Target, 4-hydroxy-tetrahydrodipicolinate reductase from the Parcubacteria group: MKKTQVMVNGLPGKMATMVVKALAHDKDQRYEIIPLSFTGPEIIESYTVLLLNNKGVQFDFIKPSDRLERRHEISHKWPGVIMVDFTLPDATNENCDFYCQNGWPFVMGTTGGNRDLLTETIIESAISAVISPNMSIPIVTMMSMIEYAATTFPDALKGFRLCIDESHQAGKKDKSGTAHKIGENLKLLGVDYQGIDSINDIRDTVRQILMGVPKADLGGHAYHNYRLLSPDDTVQLGFLHNVNGRDTYVDGTLKAIDFLAKQVSEDIRGKCFSMIDVLKG

Starting minibinder, 66 residues: NEERNRRLWARLKFLQQQLFIMKQAGRPVDEIRPVADEAEATIVAIRGIDQEDAGIIREAFAYAMQ

Co-folded model of the target and the binder:
């Protein structure tokens, strides 16, 4: 059958590289991987070579100054292309505009940008996209459970106190967006969530080891711990979601590509899908 | 056997998470110590554990009891 044409943007970044490898190693060979990548201005190299199925495959980088010139070539050679975006957070709105202007459906797993504006831009366009700050199916599933409770049973946990601890690799400067979104939903349940600054970010090795982060994953993990206590201290609820490495995000990205390819094949336009939509199929 | 060792590793991870929660909540060391003792016994029971890695985990237990 006809292969899904995919161009992964943000090479040589770690997420983009892992997604390319996962697409190439698909057991059913369902994808045609476009050997190009849009890059940020900080990337000096003109190309990279990836080992795919025991062969070196060259991916040419298209710098910001060249992408206007190259856009017609891409649309002509790969008219069914789906863009996958793991570029820098600062580039999200600009990239969204560019994909929409060129009629390229896209999956965007990059965080940052003006999320409402991304949605509005896609809705007003002739294409559809999947955008999500978290591409992990298990994590999105848990977030959906909490969101359902928050919308269905508002104030059911009125007066509960909350502590949130999150750990990421030492270089992550900002607080977890996933933790903040869960905290906002817990607030709708009536829980005393004091906002993003109340989230305790753990960045030191000792506490990360105590939380159970394996030594090998200190450089790339996402551990979250939520502790809730009733006003009279008689009811304690707790949950956690812990991720080592990046494989779960790769798996979710491939599912998002497949979902979007189906929407495109059915001529669904102007839809901004979430990973919840991807789960629903 | 392999299944027993896998269960011990899972138990150790739960005990580490418990120690972390107790430390962050400011629980008294008298309440933390029994959990840390079980975590130590669990490390001792794991066959084939890297001793340097075990030492690193034990340092984290000492932190929890400070």
């Amino acid at each position: 059958m006809k292969k899904t044409q995919v161009m992964v943007n943000g090479l040589p970044g770690k997420m983009a590289t892992m997604v390319v490898k996962a697409l190439a190693h698909d057991k059913d060979q369902r994808y045609e991987i476009i050997p190009l990548s849009f890059t940020g201005p900080e990337i000096i190299e003109s190309y990279t070579v990836l080992l795919l199925n025991n062969k070196g495959v060259q991916f040419d980088f298209i710098k910001p100054s060249d992408r206007l010139e190259r856009r017609h070539e891409i649309s002509h050679k790969w008219p069914g292309v789906i863009m996958v975006d793991f570029t820098l957070p600062d580039a999200t709105n600009e990239n969204c505009d560019f994909y929409c202007q060129n009629g390229w459906p896209f999956v965007m797993g990059t965080t940052g940008g003006n999320r409402d504006l991304l949605t509005e831009t896609i809705i007003e366009s002739a294409i559809s996209a999947v955008i999500s700050p978290n591409m992990s199916i298990p994590i999105v599933t848990m977030m959906s459970m909490i969101e359902y409770a928050a919308t269905t049973f508002p104030d059911a946990l009125k007066g509960f106190r909350l502590c949130i601890d999150e750990s990421h690799q030492a270089g992550k400067k900002d607080k977890s967006g996933t933790a903040h979104k869960i905290g906002e939903n817990l607030k709708l349940l009536g829980v005393d969530y004091q906002g993003i600054d109340s989230i305790n970010d753990i960045r030191d090795t000792v506490r990360q080891i105590l939380m159970g982060v394996p030594k090998a994953d200190l450089g790339g993990h996402a551990y979250h711990n939520y502790r809730l206590l009733s006003p009279d201290d008689t009811v304690q609820l707790g949950f956690l979601h812990n991720v080592n490495g990046r494989d779960t995000y790769v798996d979710g990205t491939l599912k998002a590509i497949d979902f979007l390819a189906k929407q495109v094949s059915e001529d669904i336009r102007g839809k901004c899908f979430s990973m919840i939509d991807v789960l629903k199929g | 056997n392999e299944e027993r060792n896998r269960r011990l590793w899972a138990r150790l991870k739960f005990l580490q998470q418990q120690l972390f929660i107790m430390k962050q909540a400011g629980r008294p060391v008298d309440e933390i110590r029994p959990v840390a003792d079980e975590a130590e016994a669990t490390i001792v029971a794991i066959r084939g554990i890297d001793q340097e890695d075990a030492g690193i985990i034990r340092e984290a237990f000492a932190y929890a009891m400070q």

The site comprises a target helix carrying V206, I209 and L210, the following loop through K215, and strands bearing D165, N225 and R227. Binder helix 1 spans the target's helix and strands, while binder helix 3 lies along its helix and loop. All structures here are modeled, and every binding effect is a prediction rather than a measurement. Each candidate is built on and compared with the reference, the best design so far.

## Candidate 1: D53->E

Binding after D53->E is predicted to be stronger. On binder helix 3, D53 only grazes target K215, whereas glutamate rests against it, probably because the extra methylene adds reach. Although binder I21 loses contact with target N225, the edit is carried forward.

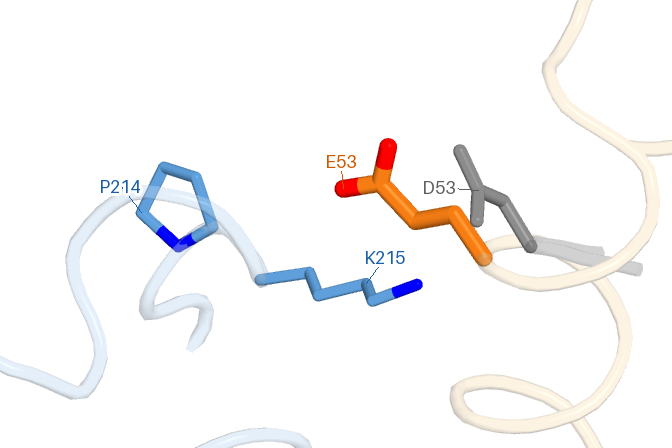
D53->E beside target P214 and K215, with the old side chain gray, the new one orange and target residues blue. Dashes in these pictures mark polar contacts in a single prediction; the discussion ignores those that don't recur across predictions.

## Candidate 2: Q17->Y + I56->V + Y63->E

With Q17->Y + I56->V + Y63->E, modeled binding drops sharply. No reliable pose emerges, so the reference stays. Binder Q17 lightly touches target M211 and its neighbors, where a ring may not fit. On helix 3, valine shortens a side chain facing target I209, and glutamate puts charge where Y63 covers target V206, R207 and L210. Any of these could contribute.

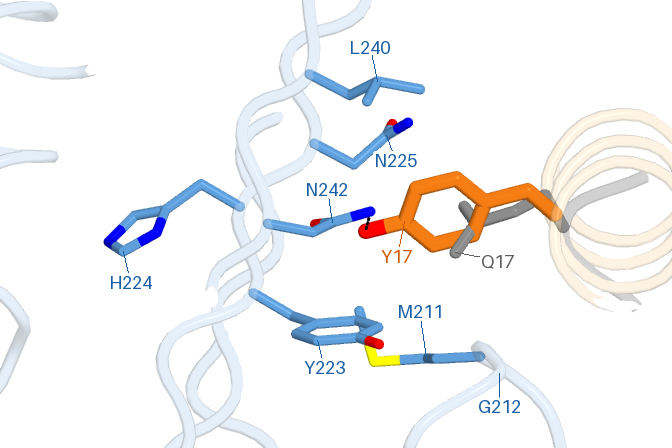
Q17->Y among target M211, Y223, N225, L240 and N242.

## Candidate 3: F20->L + I21->F + I56->L

The interface for F20->L + I21->F + I56->L is predicted to be worse than the reference's. Binder L20 keeps target L210 and picks up R227 but loses D165 and M211. Binder F21 reaches target L229, Q236 and G238, while L56 keeps the same partners. The pose shifts, and binder Q24 loses its hydrogen bond to target D165. The new contacts apparently fail to compensate, and the edits are dropped.

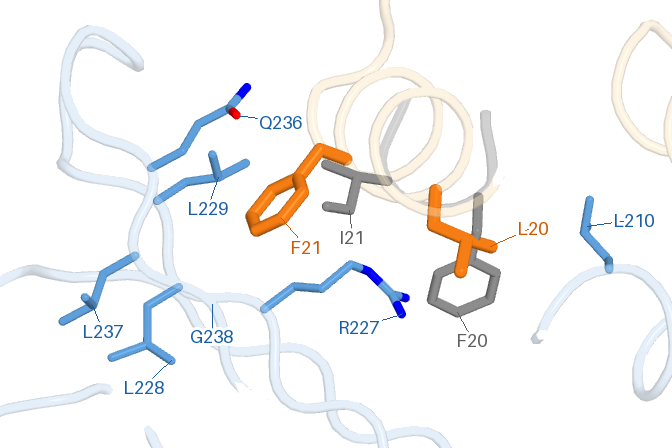
F20->L + I21->F near target L210, R227, L229 and Q236, with the old binder laid onto the new pose.

## Candidate 4: K23->R + Q24->R + I56->L

With K23->R + Q24->R + I56->L installed, the design is expected to bind better. On helix 1, R24 replaces a hydrogen bond to target D165 with a salt bridge, while R23 makes no lasting contact. Binder L56 still lies against target I209 and K215. Elsewhere, binder F20 gains target N225, and binder D50 and E53 engage the charge and backbone of target K215, respectively. The credit cannot be divided, and all three edits enter the reference.

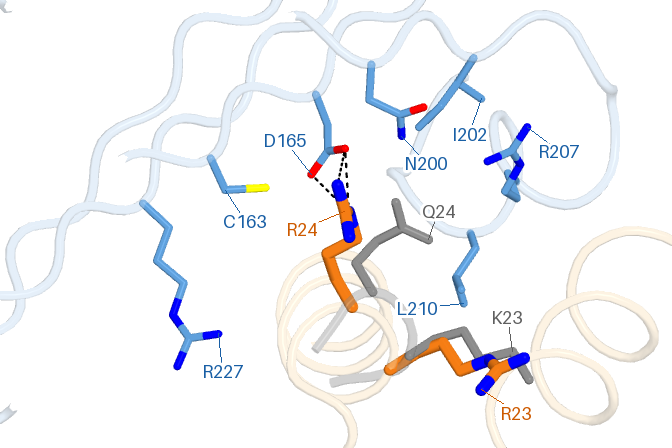
Q24->R + K23->R with target D165, I202, L210 and R227.

## Candidate 5: K13->S

The prediction for K13->S is a probable loss in affinity. In the reference, binder K13 reaches from helix 1 to hydrogen-bond with the backbone of target G212. Serine holds no stable contact, presumably because it is too short. K13 stays.

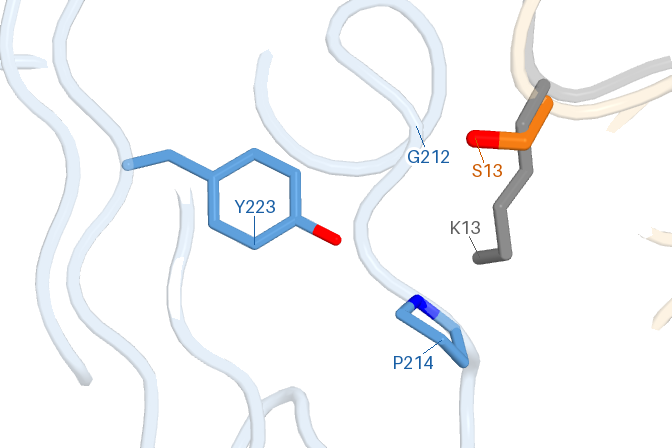
K13->S near target G212, P214 and Y223.

## Candidate 6: F20->W + D50->A + Y63->K

For the F20->W + D50->A + Y63->K variant, computed binding strength shrinks greatly. The binder cannot be placed with confidence. Tryptophan may crowd the space F20 fills between target I202, L210 and M211. Alanine cannot form a salt bridge with target K215, and lysine brings positive charge toward target R207. None is kept.

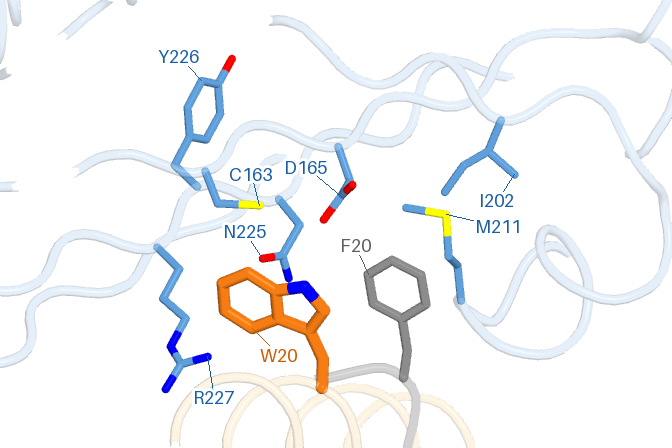
F20->W laid onto the earlier pose, among target D165, I202, M211 and N225.

## Candidate 7: R24->G + D50->Q

Binding after R24->G + D50->Q is predicted to be far weaker, with no dependable pose. The edits remove the charges that pair with target D165 and K215, and glycine may also loosen binder helix 1. The reference is unchanged.

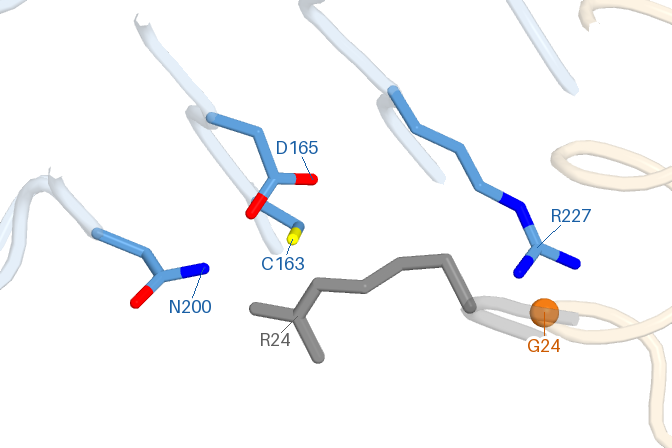
R24->G laid onto the earlier pose, near target D165, N200 and R227.

## Candidate 8: Y63->D + A64->F

With Y63->D + A64->F, modeled binding falls steeply and the pose is uncertain. Both positions lie near the end of binder helix 3 and contact target L210 in the reference. Aspartate likely suits that nonpolar surface poorly, and phenylalanine may overfill the room alanine occupies. Both are discarded.

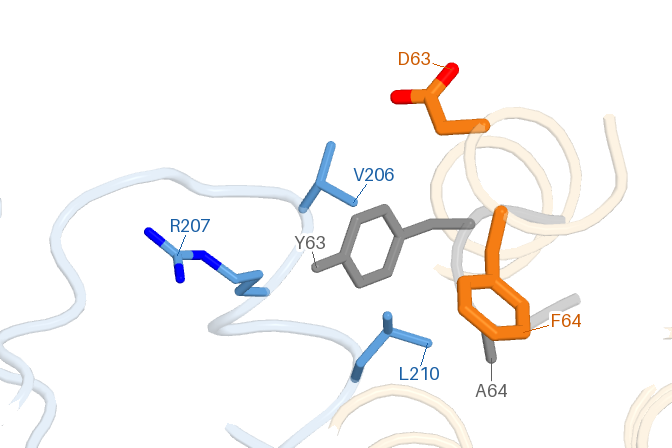
Y63->D + A64->F beside target V206, R207 and L210.

## Candidate 9: A60->I

The interface for A60->I is predicted to be much worse than the reference's. Binder A60 sits against target I209 and L210, where the two helices meet. The variant has no convincing pose, suggesting that a branched side chain holds the helices apart. A60 stays.

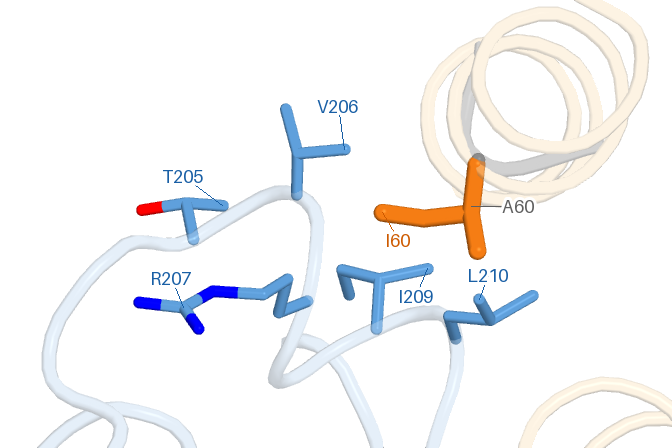
A60->I laid onto the earlier pose, near target V206, I209 and L210.

## Candidate 10: L19->A + R24->Q

With L19->A + R24->Q installed, the design is expected to be a superior binder. Position 19 on helix 1 only brushes target L210, before and after. Binder Q24 trades the salt bridge to target D165 for a hydrogen bond and also leans on target R227. A neutral amide may sit more comfortably beside that arginine, though neither edit is tested alone. This becomes the reference.

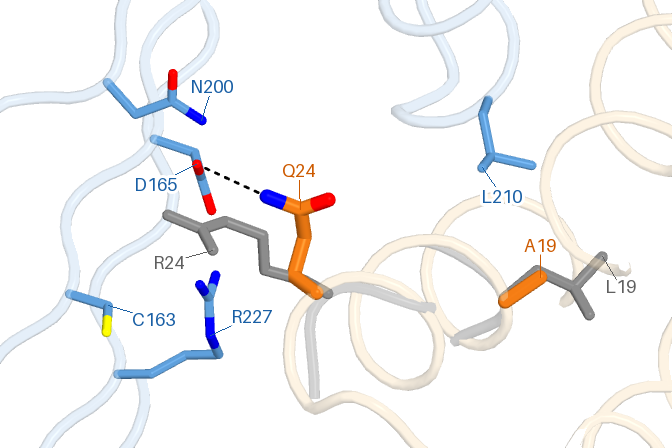
R24->Q + L19->A with target D165, L210 and R227.

## Candidate 11: E53->A + I57->Q + Y63->F

The prediction for E53->A + I57->Q + Y63->F is a large loss in affinity, without a trustworthy pose. Along binder helix 3, the edits remove the glutamate that holds target K215, make a contact with target I209 polar, and strip the hydroxyl from the ring beside target R207. Their separate effects are unknown, and none is retained.

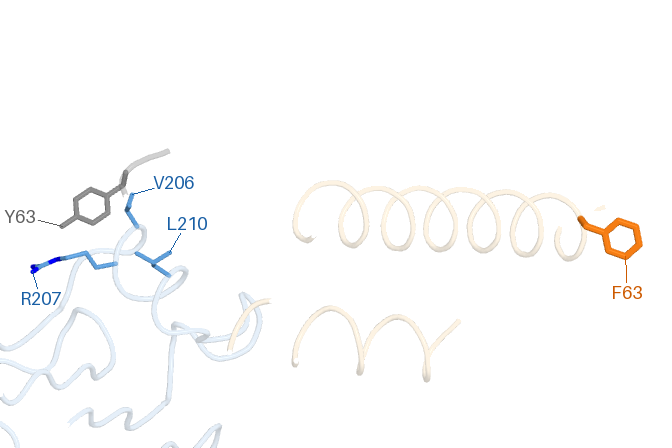
Y63->F laid onto the earlier pose, beside target V206, R207 and L210.

## Candidate 12: A60->W

For the A60->W variant, computed binding strength declines severely, and no clear pose remains. As with isoleucine, the likely cause is too little room against target I209 and L210. The reference keeps alanine.

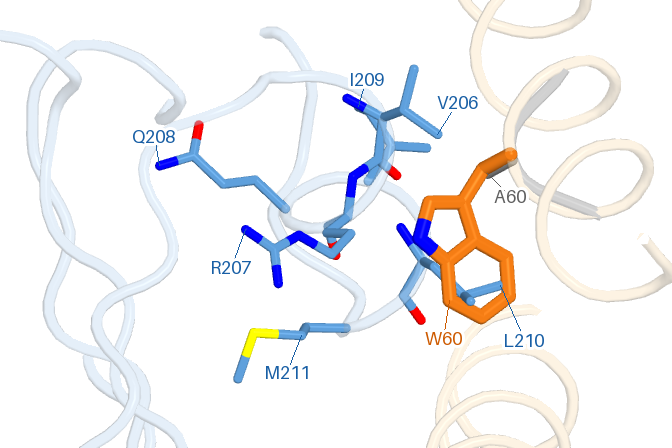
A60->W laid onto the earlier pose, along target V206 through M211.

## Candidate 13: F20->K

Binding after F20->K is predicted to be much weaker, and the binder's placement is unresolved. Binder F20 nestles among target D165, I202, L210, M211 and N225. Lysine could in principle pair with the aspartate, but losing the ring and burying a charge probably costs more. F20 stays.

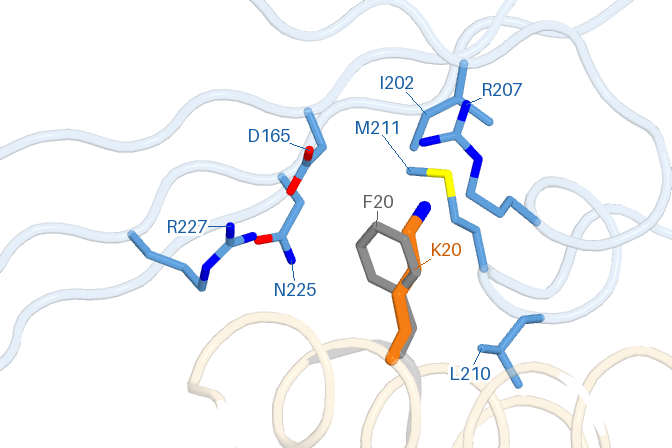
F20->K laid onto the earlier pose, among target D165, I202, L210 and M211.

## Candidate 14: Q17->N + I57->W

With Q17->N + I57->W, modeled binding drops heavily, leaving no reliable pose. Asparagine may fall short of the light contacts binder Q17 makes around target M211 and L240. Tryptophan may be too bulky where binder I57 meets target I209. Neither is adopted.

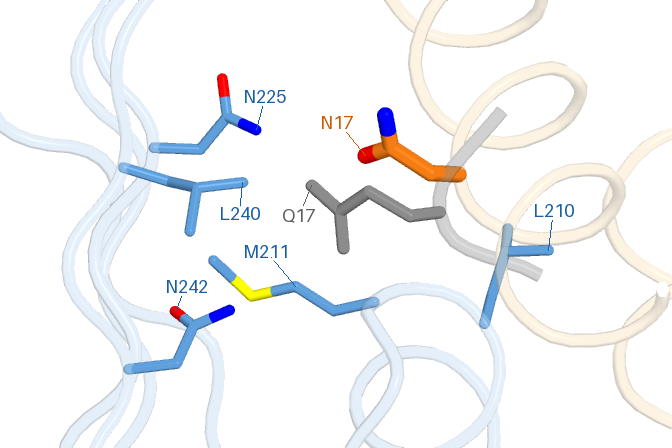
Q17->N near target L210, M211, N225, L240 and N242.

## Candidate 15: D50->Y

The interface for D50->Y is predicted to be far worse than the reference's, with the pose in doubt. D50, in a binder loop, forms a salt bridge with target K215 that tyrosine cannot replace. The lost charge, a disturbed loop or both could explain the result. D50 stays.

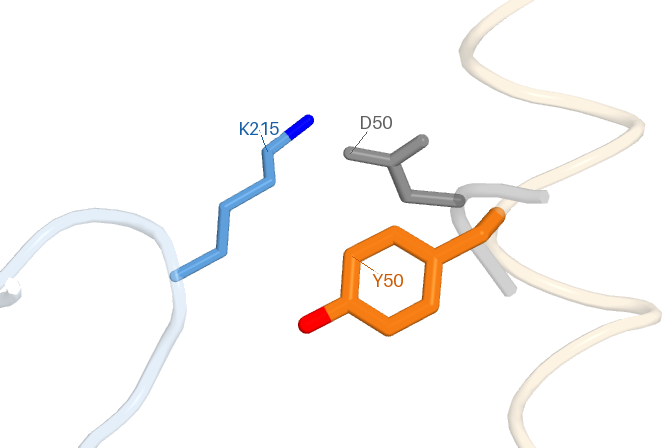
D50->Y laid onto the earlier pose, beside target K215.

## Candidate 16: F14->Y

With F14->Y installed, the design is expected to bind about equally well. Neither ring at this helix 1 position makes sustained contact with the target. Binder K13 gains a hydrogen bond to target Y223 without evident benefit, and the reference stands.

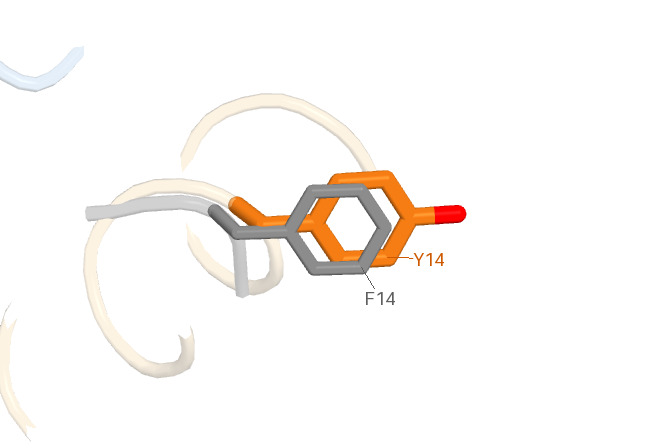
F14->Y, with no target residue close enough to be drawn.

## The overall best design

Candidate 10 is the best design and is predicted to bind far better than the start. It carries L19->A + K23->R + D53->E + I56->L.

Final sequence: NEERNRRLWARLKFLQQQAFIMRQAGRPVDEIRPVADEAEATIVAIRGIDQEEAGLIREAFAYAMQ

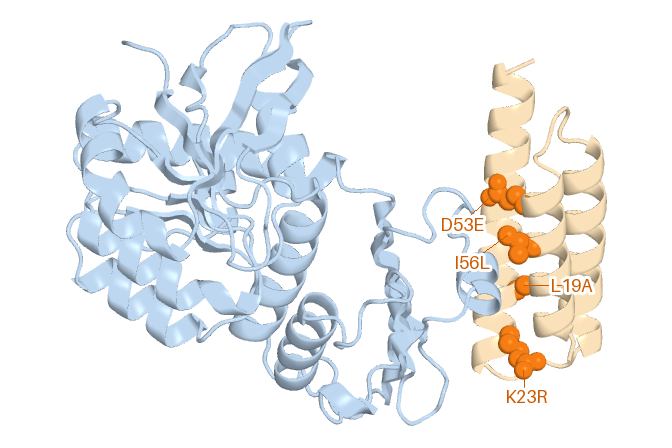
The final complex, with the target pale blue, the binder pale orange and side chains that differ from the start as orange spheres.

## What this target wants

The predictions favor close nonpolar packing around target I209 and L210. The binder supplies aromatic rings at F20 and Y63, aliphatic side chains at L56 and I57, and small ones at A60 and A64.

Polar contacts surround this core. Acidic binder residues D50, E52 and E53 gather around target K215, with glutamate preferred to aspartate at 53. Binder K13 and Q16 hydrogen-bond to the target backbone at G212 and I209. Binder position 24 suits a long hydrogen-bond donor for target D165, and it need not be charged.

Single edits argue against bulk at binder position 60, lysine at 20, tyrosine at 50 and serine at 13. Every candidate that replaces binder Q17, I57 or Y63 is also predicted to bind far worse, but those edits always come with others, so the case for keeping each is less certain.